User: The target is thioredoxin from Ligilactobacillus, a small redox protein. Its sequence is MAVNLTAKNFETETQDGLVMVDFWADWCQPCKMLNPILEQLEDEFGNQIKFAKVDVEKQMELAEKFGIQNIPAQILFIDGQAKEKVTGYKPKAQFEKYLTKKIADYQAED
The starting binder is an antibody Fv: VH: EVQLVQSGAEVKEPGSSVKVSCKASGGIFSDLFISWVRQAPGQGLEWMGVIIPRVGTTNYAQKFQGRVTITADESTTTVYMELSSLRSDDTALYYCARLEIKYDDSGNTGFFSDPWGQGTLVTVSS VL: AIRMTQSPSSLSASVGDRVTITCRASQSIESNLNWYQQKPGKAPKVLIYGASNLHSGVPSRFSGSGSGTDFTLTISRLQPEDFATYYCQQHILFTASFGGGTKVEIK

Modelled complex:
Amino acid sequence: MAVNLTAKNFETETQDGLVMVDFWADWCQPCKMLNPILEQLEDEFGNQIKFAKVDVEKQMELAEKFGIQNIPAQILFIDGQAKEKVTGYKPKAQFEKYLTKKIADYQAED
Amino acid sequence: EVQLVQSGAEVKEPGSSVKVSCKASGGIFSDLFISWVRQAPGQGLEWMGVIIPRVGTTNYAQKFQGRVTITADESTTTVYMELSSLRSDDTALYYCARLEIKYDDSGNTGFFSDPWGQGTLVTVSS
Amino acid sequence: AIRMTQSPSSLSASVGDRVTITCRASQSIESNLNWYQQKPGKAPKVLIYGASNLHSGVPSRFSGSGSGTDFTLTISRLQPEDFATYYCQQHILFTASFGGGTKVEIK
């Protein structure tokens, strides 16, 4: 179950480990198409990666801070550091390859 | 189709406030995103801010932060823009416009204003 | 805030000319750029959204290009009804700003 992020809890929720942050809005049809994919990824990777969401309608300052110019968008945070930004609709397999590699890299460096 | 009808022209004293209305019809009000743009005589367009009625969130241009307030009244399907501490260089034609959202082939969002209201002339006496 | 620099501020052209107007953003805005046309006494109307997408009902002689910081509006064969002022606008999510405008006048 993804954590809802706000300006108040963002740093605390993202500062440690791997955190996948999804930037979304209710009117965003491609975001709605991604929801089941992100839920499946959380089921698959949730023990190794925290999943979190930012509602850009309510958290416009967070979206601006991280340079979100389009939605849907996802950013992986590693120990509080924003990594690659993914925008637009992507199939599940693409996310699986990306996250699998990032988990492996993170575990090797630890 | 969505239509936006604004309140009539106003003449104001420096230091006062003005509240311009923008009545929407032809859509579901809570789904309409309404922007405000002004244009001083002979000058260009100046973006002021936006309201998202569904969540009640507003965003204002930095120049107007602290002086502008945009509100919505669902019962009358009307958005209001209030500008306080008026001065002579606030004389302008004030527009409301619906913020439309489109998606490109990659699923990226595009935001633009269509349609526009007819404009409300606000004159601040000097 | 993202500043939009539009050039030229005005130009003179003849019917049938190819007209090019440019817009530069102070930082990358990807493809989040719109073009509006405004005639005297009228509200602006959108021509192009997302840098290159022609809005419904806009003649195909209008085209837009660019990404990042540099954008161009082109009118391939200027018509009498195209004499107007043109504005670029960046619009990223719920924040926007306009360029200074380009007045296209009859030569």
What site does it cover?

Advisor: Mostly loops, with some helix, around target W27, E57 to M60, and I68 to I71. Numbering is sequential along each chain. Antibody residues carry HC (heavy chain) or LC (light chain), and unmarked residues are the target's. Initially, HC F33, HC I101, HC F111 and LC F94 help surround W27, CDR-H2 faces E57 and M60, and the light chain meets Q69. Every structure and outcome here comes from computation, with no experimental confirmation.

User: Is the HC T109S candidate predicted to bind worse than the starting design?

Advisor: No, it is predicted to be equivalent, so the starting design stays. In CDR-H3, threonine lies against W27 and I71 while its backbone hydrogen-bonds to N70. Serine, one methyl smaller, loses that packing but keeps the backbone bond and adds another bond to N70, perhaps an even trade.

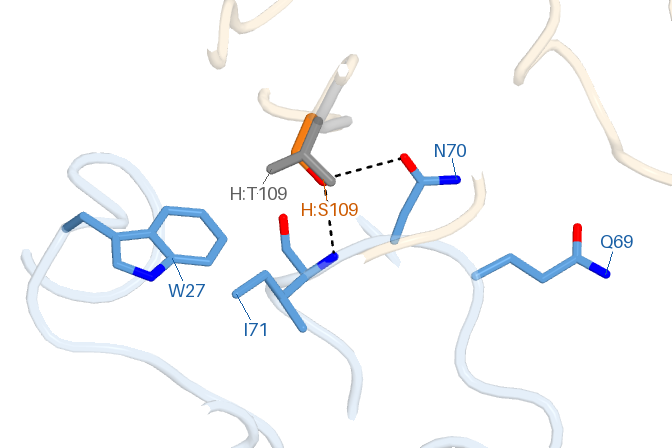
HC T109S near target W27, Q69, N70 and I71, with the old side chain gray, the new one orange and target residues blue. These views use one predicted model apiece and draw its polar contacts as dashes; some don't hold up in repeat predictions, and the text doesn't count them.

User: Is LC E30Q, in CDR-L1, modelled as a stronger or weaker binder than the best design so far?

Advisor: Neither; predicted binding is similar, and it is not kept. Glutamate rests against Q69 and hydrogen-bonds to N70. Neutral glutamine bonds to both, though HC T109 loses its backbone bond to N70. The negative charge appears dispensable.

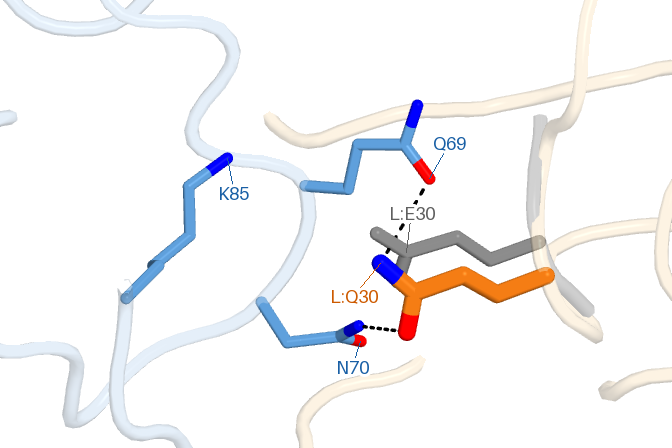
LC E30Q with target Q69, N70 and K85.

User: Does HC I52L outperform the best design so far in predicted binding?

Advisor: It does, and it is carried forward. In CDR-H2, isoleucine touches E57 and M60. Leucine, which branches farther from the backbone, touches only E57, and HC R54 loses its salt bridge to E57. Its shape may fit better, but these contacts do not explain the gain.

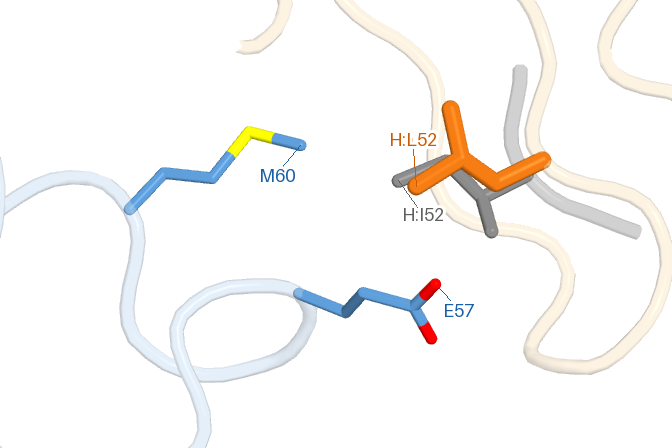
HC I52L with target E57 and M60.

User: Is HC S106G+LC E30D expected to bind worse than the best design so far?

Advisor: Yes, it is predicted to be worse, and both substitutions are dropped. In the current model, HC S106 in CDR-H3 makes a backbone-to-backbone hydrogen bond with Y89, while LC E30 contacts Q69 and N70 and forms a salt bridge with K85. The flexible glycine only grazes G88, and the shorter aspartate hardly reaches Q69 and N70. HC T109 also loses hold of N70 and I71. Either substitution could be responsible.

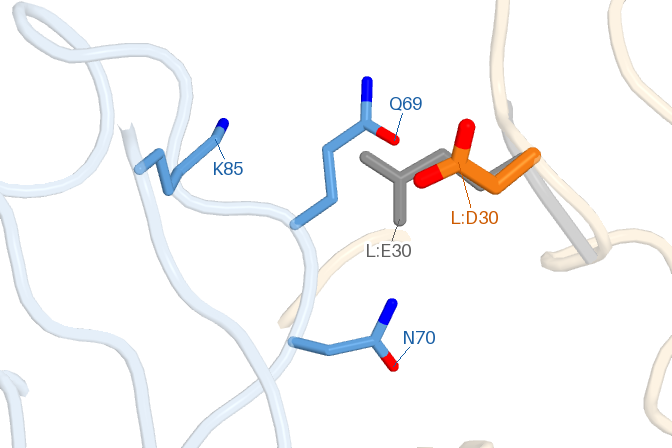
LC E30D with target Q69, N70 and K85.

User: Which better describes HC S106I in the predictions, a stronger binder or a weaker one?

Advisor: A weaker predicted binder than the best design so far, so serine stays. The backbone bond to Y89 disappears, and isoleucine finds no lasting contact. HC N108 gains contacts with W27 and I71, but HC T109 again lets go of N70 and I71. Serine may support a loop shape that neither isoleucine nor glycine holds as well.

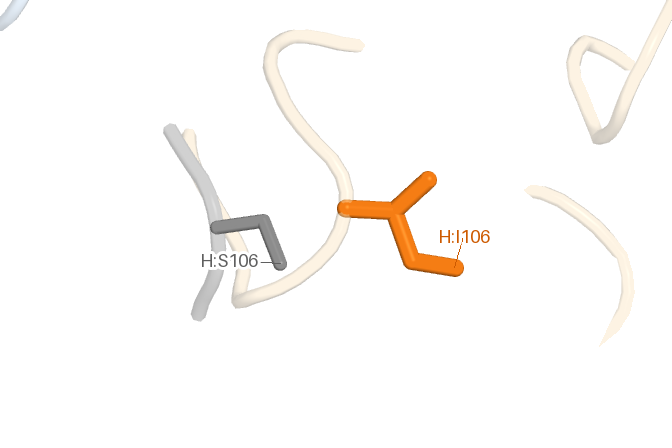
HC S106I, with the old binder laid onto the new pose and no target residue close enough to draw.

User: Would it be fair to say HC R54K is predicted to beat the best design so far?

Advisor: No, the two are modelled as on par, so arginine stays. This CDR-H2 arginine now only brushes D26, and lysine, also long and positive, makes no consistent contact. There seems to be little direct interaction to lose.

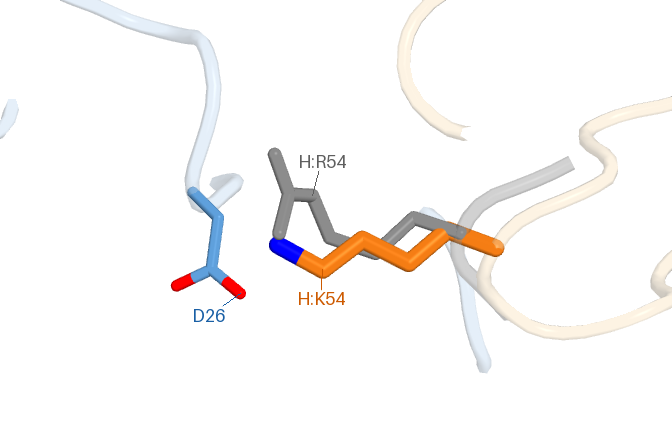
HC R54K with target D26.

User: Does LC F94I, in CDR-L3, weaken predicted binding?

Advisor: No, it is predicted to match the best design so far, which stays. The phenylalanine ring spans W27, V56, E57 and M60, whereas the smaller isoleucine reaches only M60. HC T57 also loses its contacts, while LC L93 gains one with I71. The contacts do not explain why so much loss is tolerated.

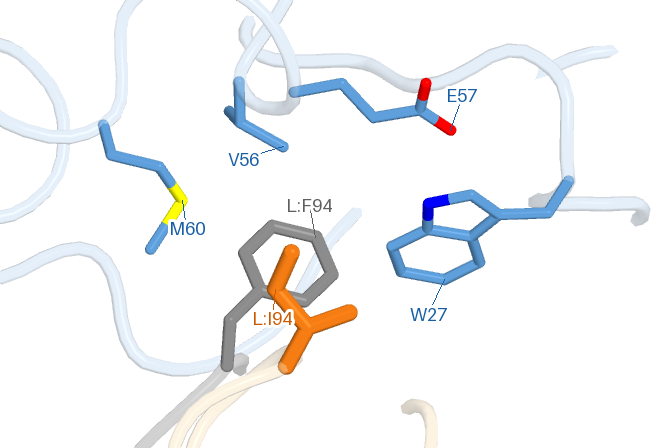
LC F94I with target W27, V56, E57 and M60.

User: Is HC T57S, in CDR-H2, expected to be a stronger or weaker binder?

Advisor: Neither; it is predicted to equal the best design so far and is set aside. Threonine hydrogen-bonds to the E57 backbone and leans on M60. Serine keeps the hydroxyl and the bond but loses M60, suggesting that the methyl adds little.

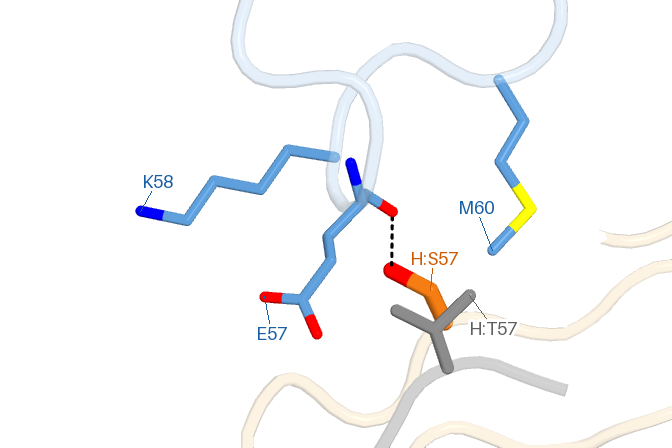
HC T57S with target E57, K58 and M60.

User: Does HC T109I outperform the best design so far in modelled binding?

Advisor: No, it is predicted to be on par, so threonine stays. Isoleucine keeps the I71 contact and the backbone bond to N70, and adds nonpolar contact with W27 and C28. However, threonine's other bond to N70 goes, as do the bonds from HC S106 to Y89 and LC E30 to N70. Extra packing may offset the lost hydrogen bonds.

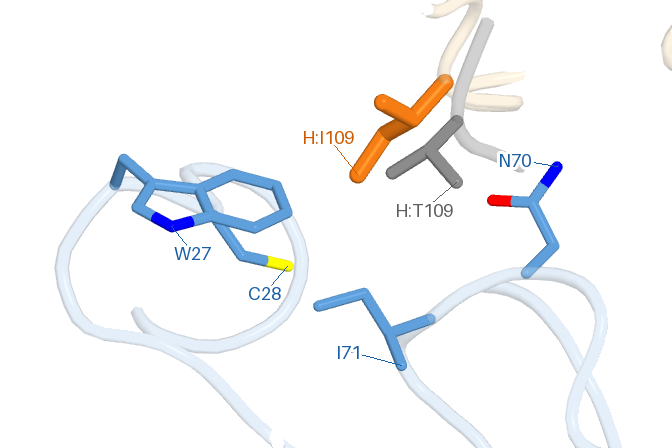
HC T109I with target W27, C28, N70 and I71.

User: Is HC G110K, in CDR-H3, predicted to bind worse than the best design so far?

Advisor: No, it is predicted to bind far better, and it is kept. Glycine has no stable target contact, and lysine only skims N70. LC N32 gains a hydrogen bond to Q69, while HC T109 loses its bonds to N70. These changes hardly account for so large a gain. Replacing glycine may restrain the loop, or the positive charge may suit this acidic target.

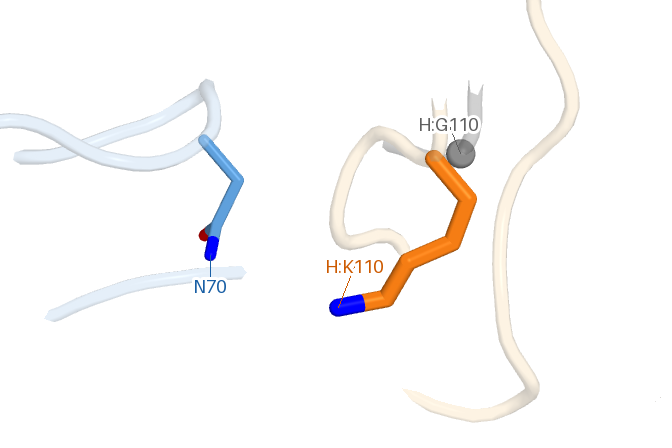
HC G110K with target N70.

User: Is HC R54S modelled as a stronger or weaker binder than the best design so far?

Advisor: A far weaker one in the prediction, so arginine stays. Arginine has just a glancing contact with D26, and serine has no steady one. Elsewhere, HC T57 loses its bond to the E57 backbone and HC Y103 leaves C28. Since lysine is tolerated in an earlier design, length or positive charge near the acidic D26 and E57 may matter even without close contact.

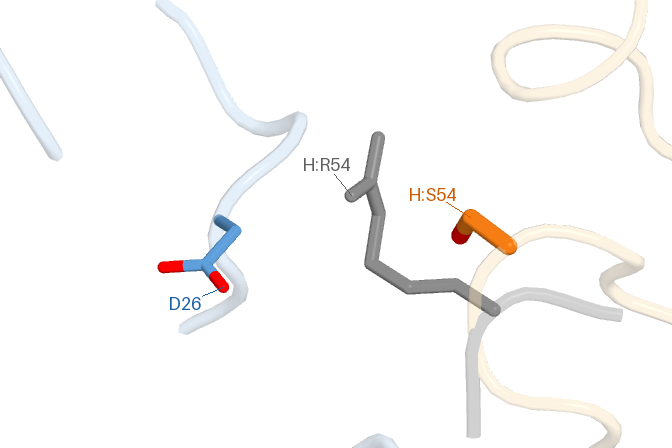
HC R54S with target D26.

User: Is it fair to say HC T57R is predicted to outperform the best design so far?

Advisor: Yes, and it is carried forward. Threonine bonds to the E57 backbone and touches M60. Arginine still touches M60, bonds to the K58 backbone instead, and forms a salt bridge with E61. HC V55 gains contact with E57, though HC N59 leaves M60. Reaching E61, which neither threonine nor serine does, plausibly explains the gain.

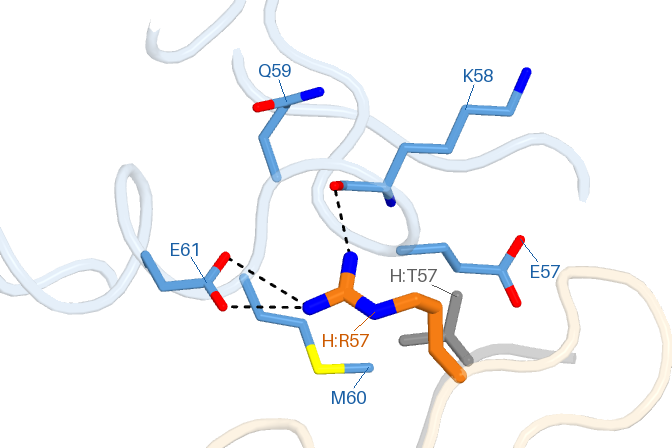
HC T57R with target E57, K58, Q59, M60 and E61.

User: Is HC T109S+LC E30N expected to bind worse than the best design so far?

Advisor: No, predicted binding is better, and both substitutions are kept. By now HC T109 touches W27 and I71 and hydrogen-bonds to the I71 backbone. Serine gives up W27, keeps the I71 contacts and adds a backbone bond to N70. LC N30 trades glutamate's contacts with Q69, N70 and K85 for a hydrogen bond to Q69, and LC N32 switches from Q69 to N70. HC T109S alone is neutral in the starting design, but neither substitution is isolated in this one, so the credit goes to the pair.

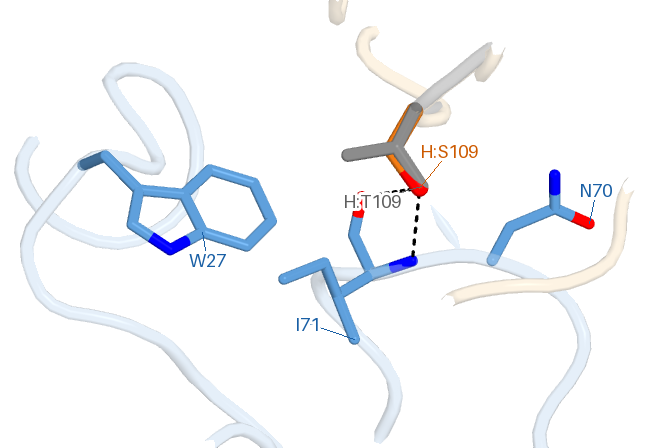
HC T109S with target W27, N70 and I71.

User: Is LC N30G predicted to be a stronger or weaker binder than the best design so far?

Advisor: Neither; modelled binding is equivalent, so asparagine stays. Glycine loses the hydrogen bond to Q69 and hardly contacts it. That bond apparently adds little, perhaps because LC S28, LC I92 and LC L93 also engage Q69.

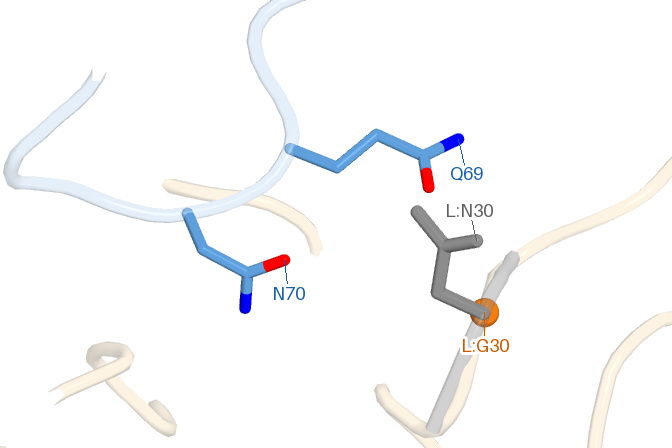
LC N30G with target Q69 and N70.

User: Which design is best overall?

Advisor: The one with HC I52L+T57R+T109S+G110K and LC E30N. It is predicted to bind far better than the start, with a confidently modelled interface.

Its sequence is VH: EVQLVQSGAEVKEPGSSVKVSCKASGGIFSDLFISWVRQAPGQGLEWMGVILPRVGRTNYAQKFQGRVTITADESTTTVYMELSSLRSDDTALYYCARLEIKYDDSGNSKFFSDPWGQGTLVTVSS VL: AIRMTQSPSSLSASVGDRVTITCRASQSINSNLNWYQQKPGKAPKVLIYGASNLHSGVPSRFSGSGSGTDFTLTISRLQPEDFATYYCQQHILFTASFGGGTKVEIK

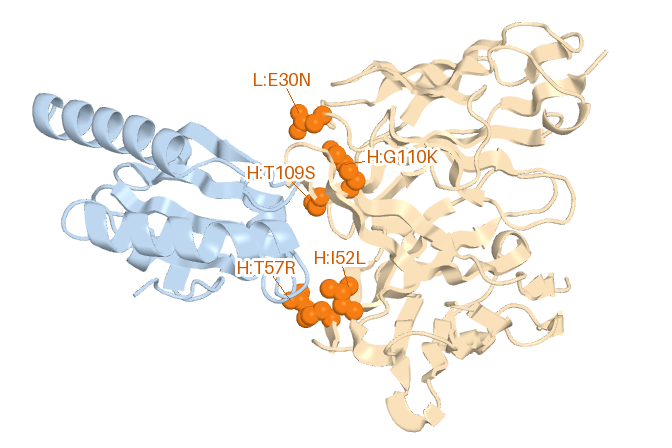
The whole final complex, with the target pale blue, the binder pale orange and side chains that differ from the start as orange spheres.

User: What does this target want from a binder?

Advisor: The modelled interface rests on nonpolar side chains: HC F33, HC I101, HC F111 and LC F94 around W27, HC Y103 against C28 and P30, and LC I92 and LC L93 along the Q69 loop. Of these, only LC F94 is varied, and it tolerates isoleucine.

Facing D26 and the E57 to E61 stretch, the predictions favor leucine at HC 52, a long positive side chain at HC 54, and arginine at HC 57 to reach E61. In CDR-H3, they favor lysine at HC 110 and serine at HC 106, whose backbone pairs with Y89. Serine at HC 109, bonded to N70 and I71, is favored together with asparagine at LC 30, a position that appears to need no negative charge.

They argue against serine at HC 54, isoleucine at HC 106, the pair HC S106G+LC E30D, and a return to glycine at HC 110.